Variants of a minibinder against a TPR repeat-containing protein

The target is a TPR repeat-containing protein from Planctomycetaceae.

Target sequence: MSDLNALYDEANQLKEQGNLEGAVEKLQQILAEDENYVLAHTALAVHLQRLGHNEQALAHAKKVVELEPNDPFSHAQLSVISQRCGRITEAEDALAHSQKMGGGGCGN

Starting binder sequence: QLPFTKQQTKLLKAFSSRIIKYEKELKKSTSSKRRESLTTKIIILIYFIIDVLMAFIRRNERAAQ

Here is the predicted structure of the unmutated complex.
Amino acid sequence: MSDLNALYDEANQLKEQGNLEGAVEKLQQILAEDENYVLAHTALAVHLQRLGHNEQALAHAKKVVELEPNDPFSHAQLSVISQRCGRITEAEDALAHSQKMGGGGCGN
Amino acid sequence: QLPFTKQQTKLLKAFSSRIIKYEKELKKSTSSKRRESLTTKIIILIYFIIDVLMAFIRRNERAAQ
Repeated sequence: MSDLNALYDEANQLKEQGNLEGAVEKLQQILAEDENYVLAHTALAVHLQRLGHNEQALAHAKKVVELEPNDPFSHAQLSVISQRCGRITEAEDALAHSQKMGGGGCGN
Repeated sequence: QLPFTKQQTKLLKAFSSRIIKYEKELKKSTSSKRRESLTTKIIILIYFIIDVLMAFIRRNERAAQ
């Protein structure tokens, strides 16, 4: 049985070394064992967007929202990834969602 | 010197508020998994703030040319 937290630490080490492709491979290895490992999706959204794989990055950011729909972070990340991918209306919608949940808890 | 746009201000406020809430939760948490999750999210939010600040700086540099 693989220690998924150790694999995640290895992915971070590869990222710190500038090896984003190696980091992506390690994170995908985690998802092969646990498709609901939220931190792997969270990291993949960032790394894949930086590598120019915009559709894959969006899919992972959307998966984070699916897995943690009530965490304003999930929607904030989707907003940033969408904006970097040129999807401005989607980015604005996601940011509004994030603010309604976390920043605007007054019932707006 | 150009000010932050309305959108930049909105993003900075949202990200900063979320970092503060996660930092408070991190002080209370003893779970290794929860602490790693919170730390990761805080670091990513800091990178998002840096991106907004860099966009602000670059816009002002272009205006000064």

All structures and binding outcomes here are computed predictions, not measurements.

1. What does Y47E do in the binder's second helix, where Tyr47 only grazes the target's Lys15? The design ranks higher than the start and becomes the parent, the sequence on which further mutations are made. Glu47 forms a salt bridge with Lys15, and the binder's Phe48 gains contact with target Val46. A charge pair probably makes better use of the lysine than a glancing aromatic ring does.

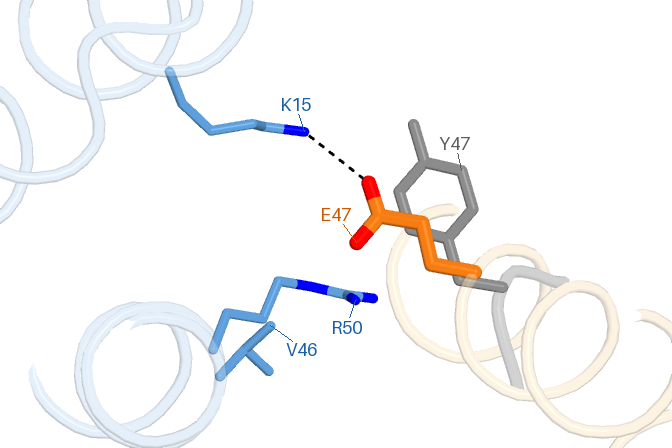
Y47E beside target Lys15, Val46 and Arg50, with the old side chain gray, the new one orange and target residues blue. Each close-up shows one of several predicted models, with close polar atoms joined by dashes; only those that persist from model to model count as bonds in the text.

2. How does K21T fare in the first helix, where Lys21 just reaches target Gly102? It ranks about level with the parent, which is kept. Thr21 has no lasting contact with the target, suggesting that the lysine's light touch contributes little.

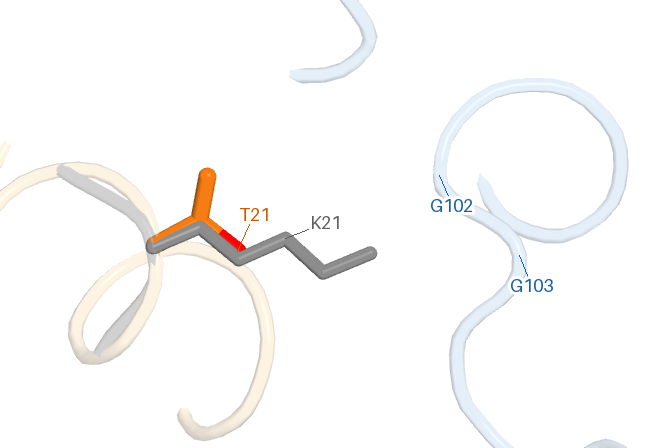
K21T near target Gly102 and Gly103.

3. Thr40, in the binder's second helix, rests against target Leu39, so what comes of T40M? The design ranks lower and is set aside. Met40 keeps the Leu39 contact and also lies against target Tyr8. The added packing brings no benefit, perhaps because this spot suits a small, polar side chain.

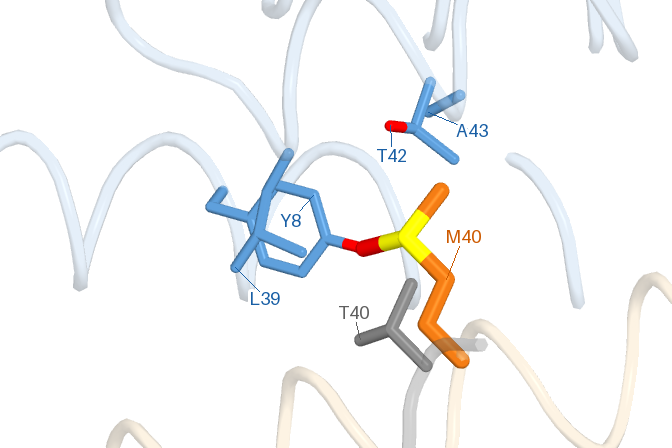
T40M with target Tyr8, Leu39, Thr42 and Ala43.

4. What happens with Q7Y, early in the first helix, where Gln7 brushes target Ser79, Gln83, Glu92 and Leu95? The ranking is essentially unchanged, and the parent stays. Tyr7 hydrogen-bonds to both the backbone and the side chain of Ser79 and packs against Gln83 and Leu95. These contacts do not explain the lack of a gain.

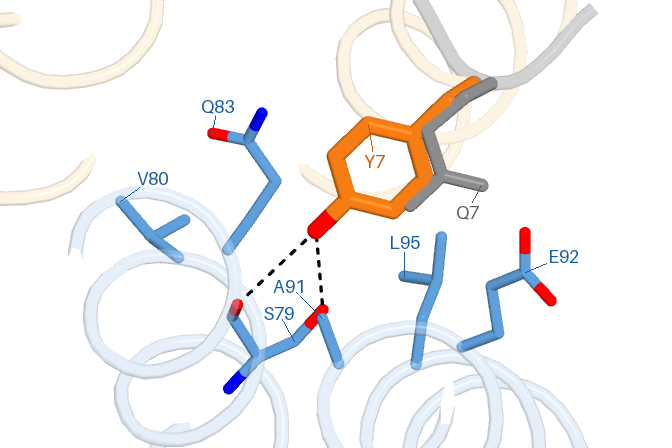
Q7Y among target Ser79, Gln83, Glu92 and Leu95.

5. What if the same loosely engaged glutamine is changed by Q7L? This design ranks lower, so Gln7 remains. Leu7 lies against target Glu92. A purely nonpolar side chain may be a poor neighbor for that carboxylate, whereas glutamine and tyrosine both offer polar groups.

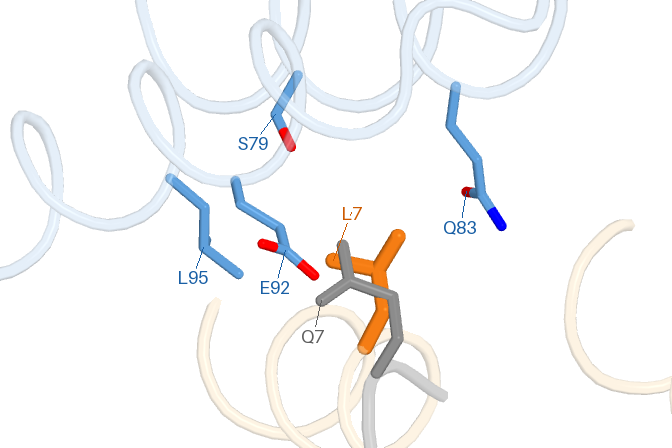
Q7L facing target Ser79, Gln83, Glu92 and Leu95.

6. How does R18K affect the first helix, where Arg18 leans on target Pro72? It ranks below the parent and is dropped. Lys18 touches target Pro72 and Ala76 and hydrogen-bonds to Ser98, while binder Tyr22 gains a hydrogen bond to the backbone of target Phe73. With the charge preserved and contacts added, there is no evident cause for the decline.

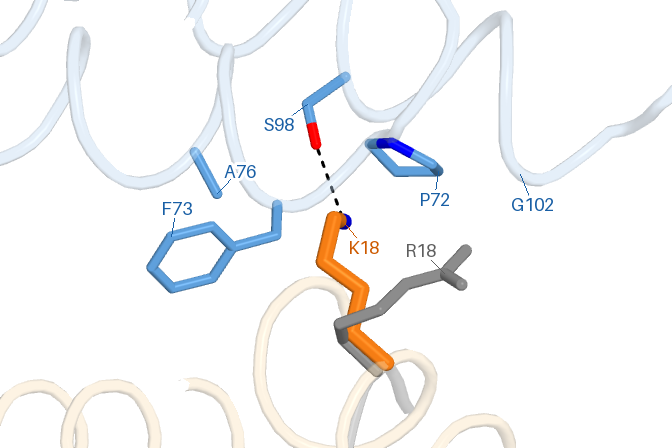
R18K with target Pro72, Phe73, Ala76 and Ser98.

7. What does T40Y do, putting a ring where binder Thr40 meets target Leu39? The result ranks lower, and the threonine is retained. Tyr40 spreads over target Tyr8, Leu39, Thr42 and Ala43, and binder Glu47 picks up a salt bridge with target Arg50. Methionine and tyrosine both touch more and fare worse, which suggests that bulk is unwelcome here.

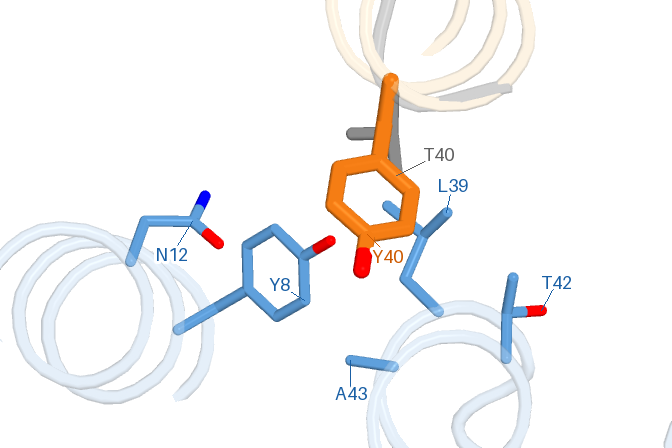
T40Y beside target Tyr8, Leu39, Thr42 and Ala43.

8. Phe48, in the binder's second helix, sits against target Val46, Gln77 and Val80, so how does F48I turn out? It ranks far lower and is not kept. The binder can no longer be placed reliably on the target, leaving no new contacts to describe. The shorter, branched isoleucine probably cannot cover the surface that the flat ring spans.

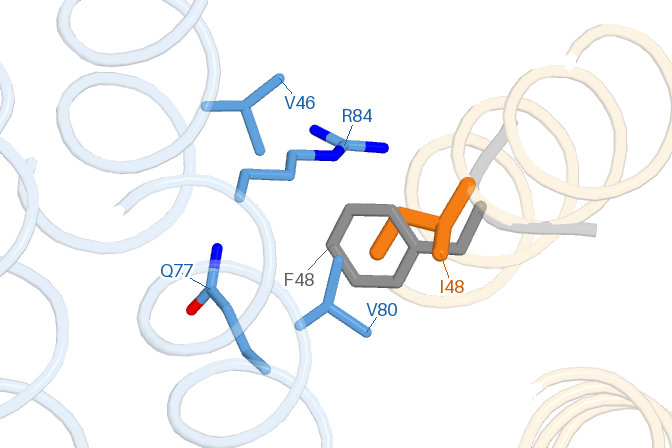
F48I with target Val46, Gln77, Val80 and Arg84.

9. What follows from A14V in the first helix, where Ala14 scarcely reaches target Leu95 and Gln99? The design ranks higher and becomes the parent, carrying Y47E with it. Val14 now packs against both target residues. Its extra methyl groups plausibly fill a small gap that alanine leaves open.

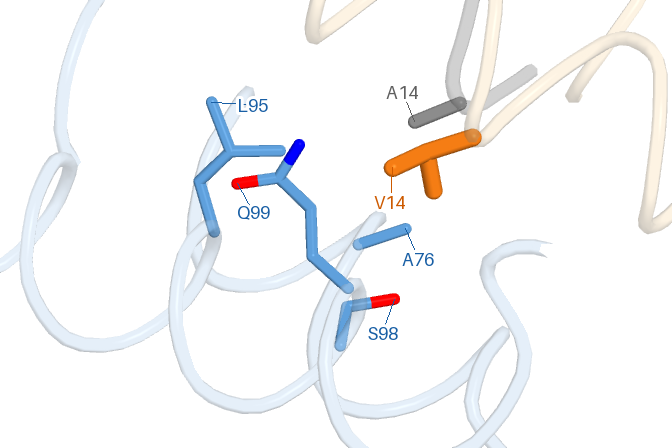
A14V near target Ala76, Leu95, Ser98 and Gln99.

10. What do K41R and F48W do together in the second helix? In the parent, Lys41 forms salt bridges with target Glu68 and Asp71 and lies on Phe73, while binder Phe48 contacts target Gln77 and Val80. The pair ranks far lower and is discarded. No dependable bound arrangement emerges. Each mutation keeps its chemical class but adds size, so poor fit is a possible cause, though neither can be blamed individually.

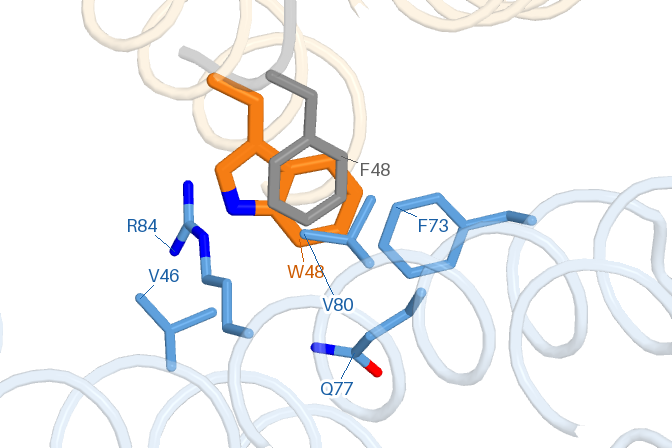
F48W, one of the paired mutations, with target Val46, Phe73, Gln77 and Val80.

11. How do K10N and R18W fare in the first helix, where Lys10 rests on target Gln99 and binder Arg18 on target Pro72? The design ranks far below the parent, and neither mutation is kept. Asn10 only skims target Leu95 and Gln99. Trp18 contacts target Pro72, Met101 and Gly102 and hydrogen-bonds to Ser98, and binder Tyr22 bonds to the backbone of target Phe73. Shorter reach at position 10 or the loss of two positive charges may matter, but the effects cannot be separated.

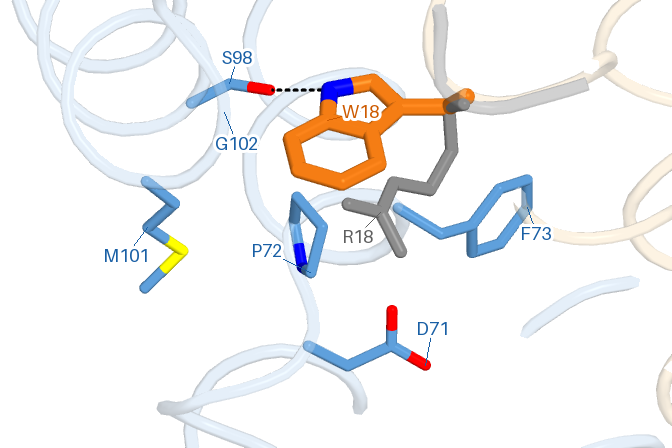
R18W among target Pro72, Ser98, Met101 and Gly102.

12. What about Y22N combined with F48W? Tyr22, in the binder's first helix, hydrogen-bonds to target Asp71 and touches Phe73, while binder Phe48 meets target Gln77 and Val80. This combination ranks lower, leaving the parent in place. Asn22 makes no stable contact, and Trp48 lies against target Phe73, Gln77 and Val80. Binder Lys21 gains a hydrogen bond to the backbone of target Gly102, while binder Thr40 loses one that it makes to target Tyr8 in the parent. Tryptophan can evidently be accommodated here, which casts some suspicion on K41R in design 10, but either mutation could cause the present decline.

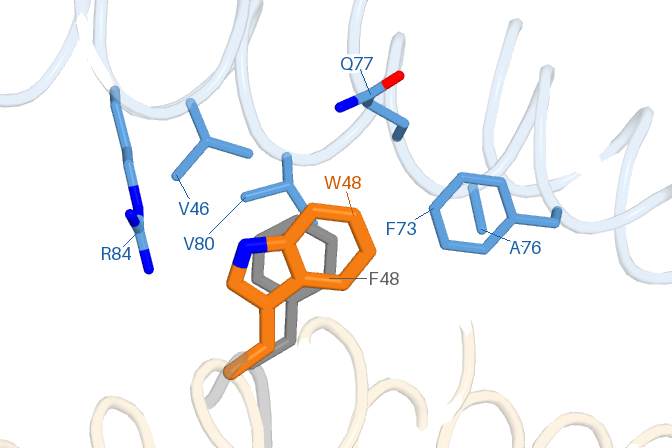
F48W, made alongside Y22N, near target Phe73, Gln77 and Val80.

13. What does V14I change, given that binder Val14 nestles against target Leu95 and Gln99? It ranks lower, so valine stays. Ile14 contacts target Ser98 and Gln99 but no longer packs against Leu95. The site appears selective for size, with alanine too small and isoleucine large enough to shift the packing.

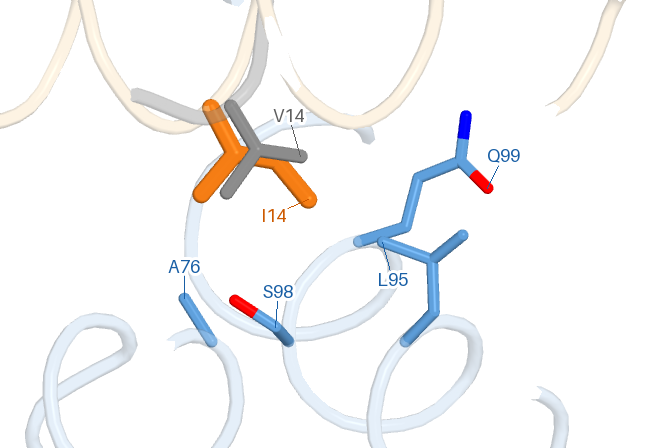
V14I beside target Leu95, Ser98 and Gln99.

14. How is F15Y received in the first helix, where Phe15 touches target Ala76 and Val80? The two designs rank about the same, and the parent is retained. Tyr15 keeps the Val80 contact, though not the one with Ala76. The shared ring probably does the useful work, with the hydroxyl adding little.

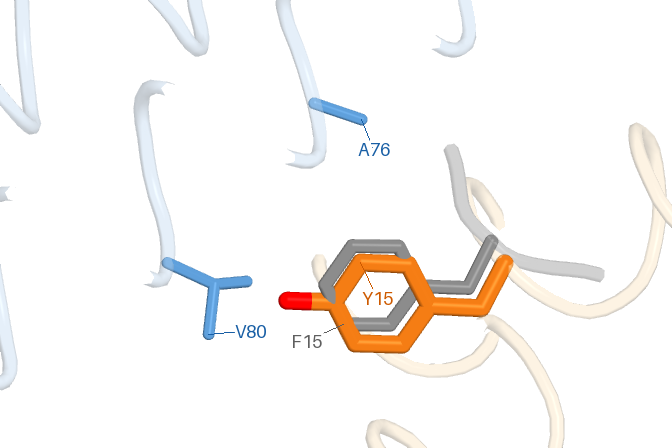
F15Y with target Ala76 and Val80.

15. What is the effect of K41Y, where binder Lys41 pairs with target Glu68 and Asp71 and lies across Phe73? The design ranks far lower and is dropped. Its position on the target becomes uncertain. Tyrosine cannot supply the salt bridges, and this acidic loop probably favors lysine's positive charge on a slender, flexible chain.

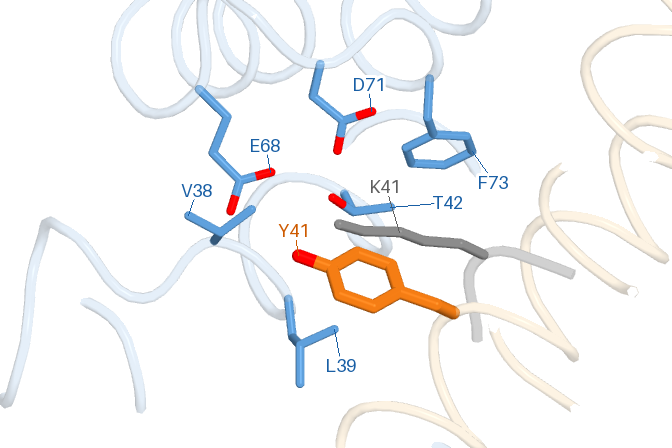
K41Y near target Glu68, Asp71 and Phe73.

16. How does F48I fare now that the parent carries Val14, with Phe48 resting on target Gln77 and Val80? Once again it ranks far lower, and phenylalanine is kept. As before, the prediction settles on no trustworthy complex. The same result in two backgrounds strengthens the inference that the ring anchors this part of the interface.

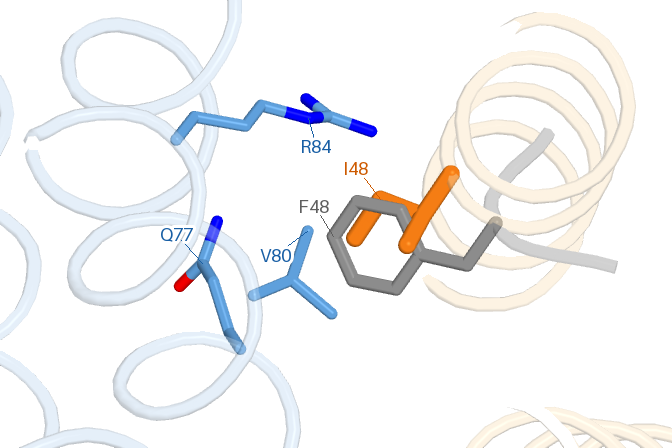
F48I beside target Gln77, Val80 and Arg84.

17. Ser37, in the binder's second helix, sits against target Leu39, so what does S37E bring? It ranks lower than the parent and is not carried forward. Glu37 gives up that packing and comes close to target Glu68. Repulsion between the two negative charges is a likely reason.

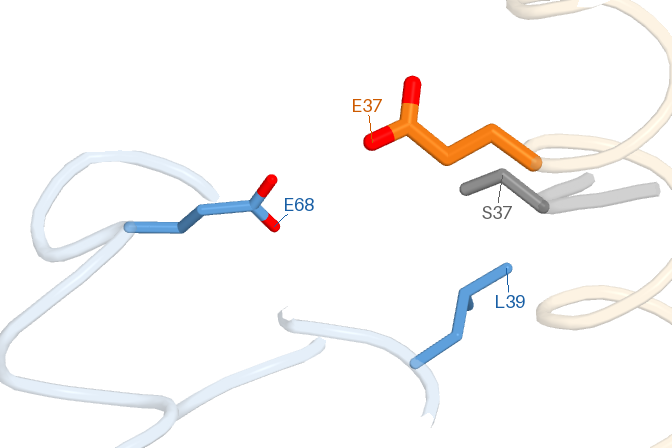
S37E with target Leu39 and Glu68.

18. What happens when K10R in the first helix is paired with E36L in the second? Binder Lys10 touches target Gln99, while binder Glu36 rests on target Tyr8, near the like charge of Asp9. The design ranks far higher, and both mutations are kept. Arg10 forms a salt bridge with target Glu92, lies along Leu95 and hydrogen-bonds to Gln99. Leu36 packs against target Asn5, Tyr8 and Leu39. The new charge pair, the relief of repulsion and the added packing may all help, but neither mutation is tested alone.

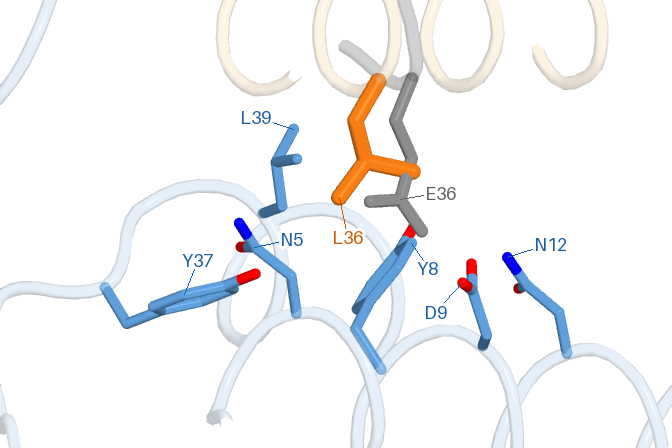
E36L among target Asn5, Tyr8, Asp9 and Leu39.

The best design overall is design 18, which carries K10R, A14V, E36L and Y47E and ranks far higher than the start, with a confidently predicted interface.

Final binder sequence: QLPFTKQQTRLLKVFSSRIIKYEKELKKSTSSKRRLSLTTKIIILIEFIIDVLMAFIRRNERAAQ

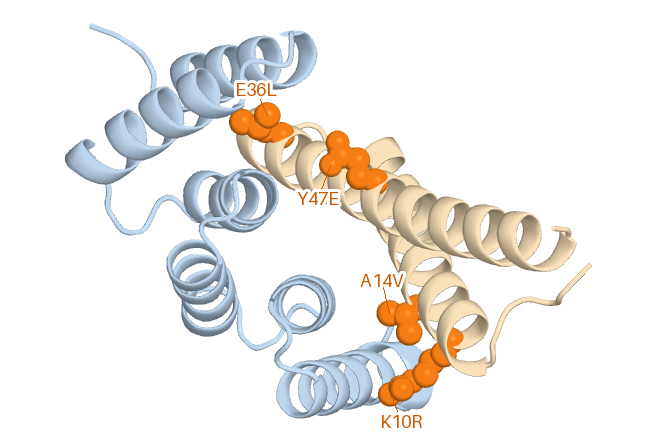
The final complex, with the target pale blue, the binder pale orange and side chains that differ from the start as orange spheres.

What, then, does this target want from a binder? On the binder's second helix, the predictions most strongly favor lysine at 41, facing target Glu68 and Asp71, and phenylalanine at 48, covering target Val46, Gln77 and Val80. They also favor glutamate at 47, which in the final design pairs with target Lys15 and Arg50, and small polar residues at 37 and 40 beside target Leu39. Binder Ile44 and Leu45 contact target Phe73, and binder Asp51 pairs with target Arg84, although these positions are never varied.

On the first helix, the predictions favor valine at 14 against target Leu95 and Gln99, and arginine at 18 against target Pro72. Either phenylalanine or tyrosine serves at 15. Arginine at 10 is favored jointly with leucine at 36 on the other helix. Binder Leu11 rests on target Leu95, and binder Tyr22 engages target Asp71 and Phe73, though neither contribution is isolated.

The predictions argue against isoleucine at 48, tyrosine at 41, bulk at 40, an acid at 37, leucine at 7 and enlarging valine to isoleucine at 14. Extra contacts alone are a poor guide, since several designs gain them and still rank lower. The higher-ranking designs match the charge and size of each side chain to its neighbors on the target.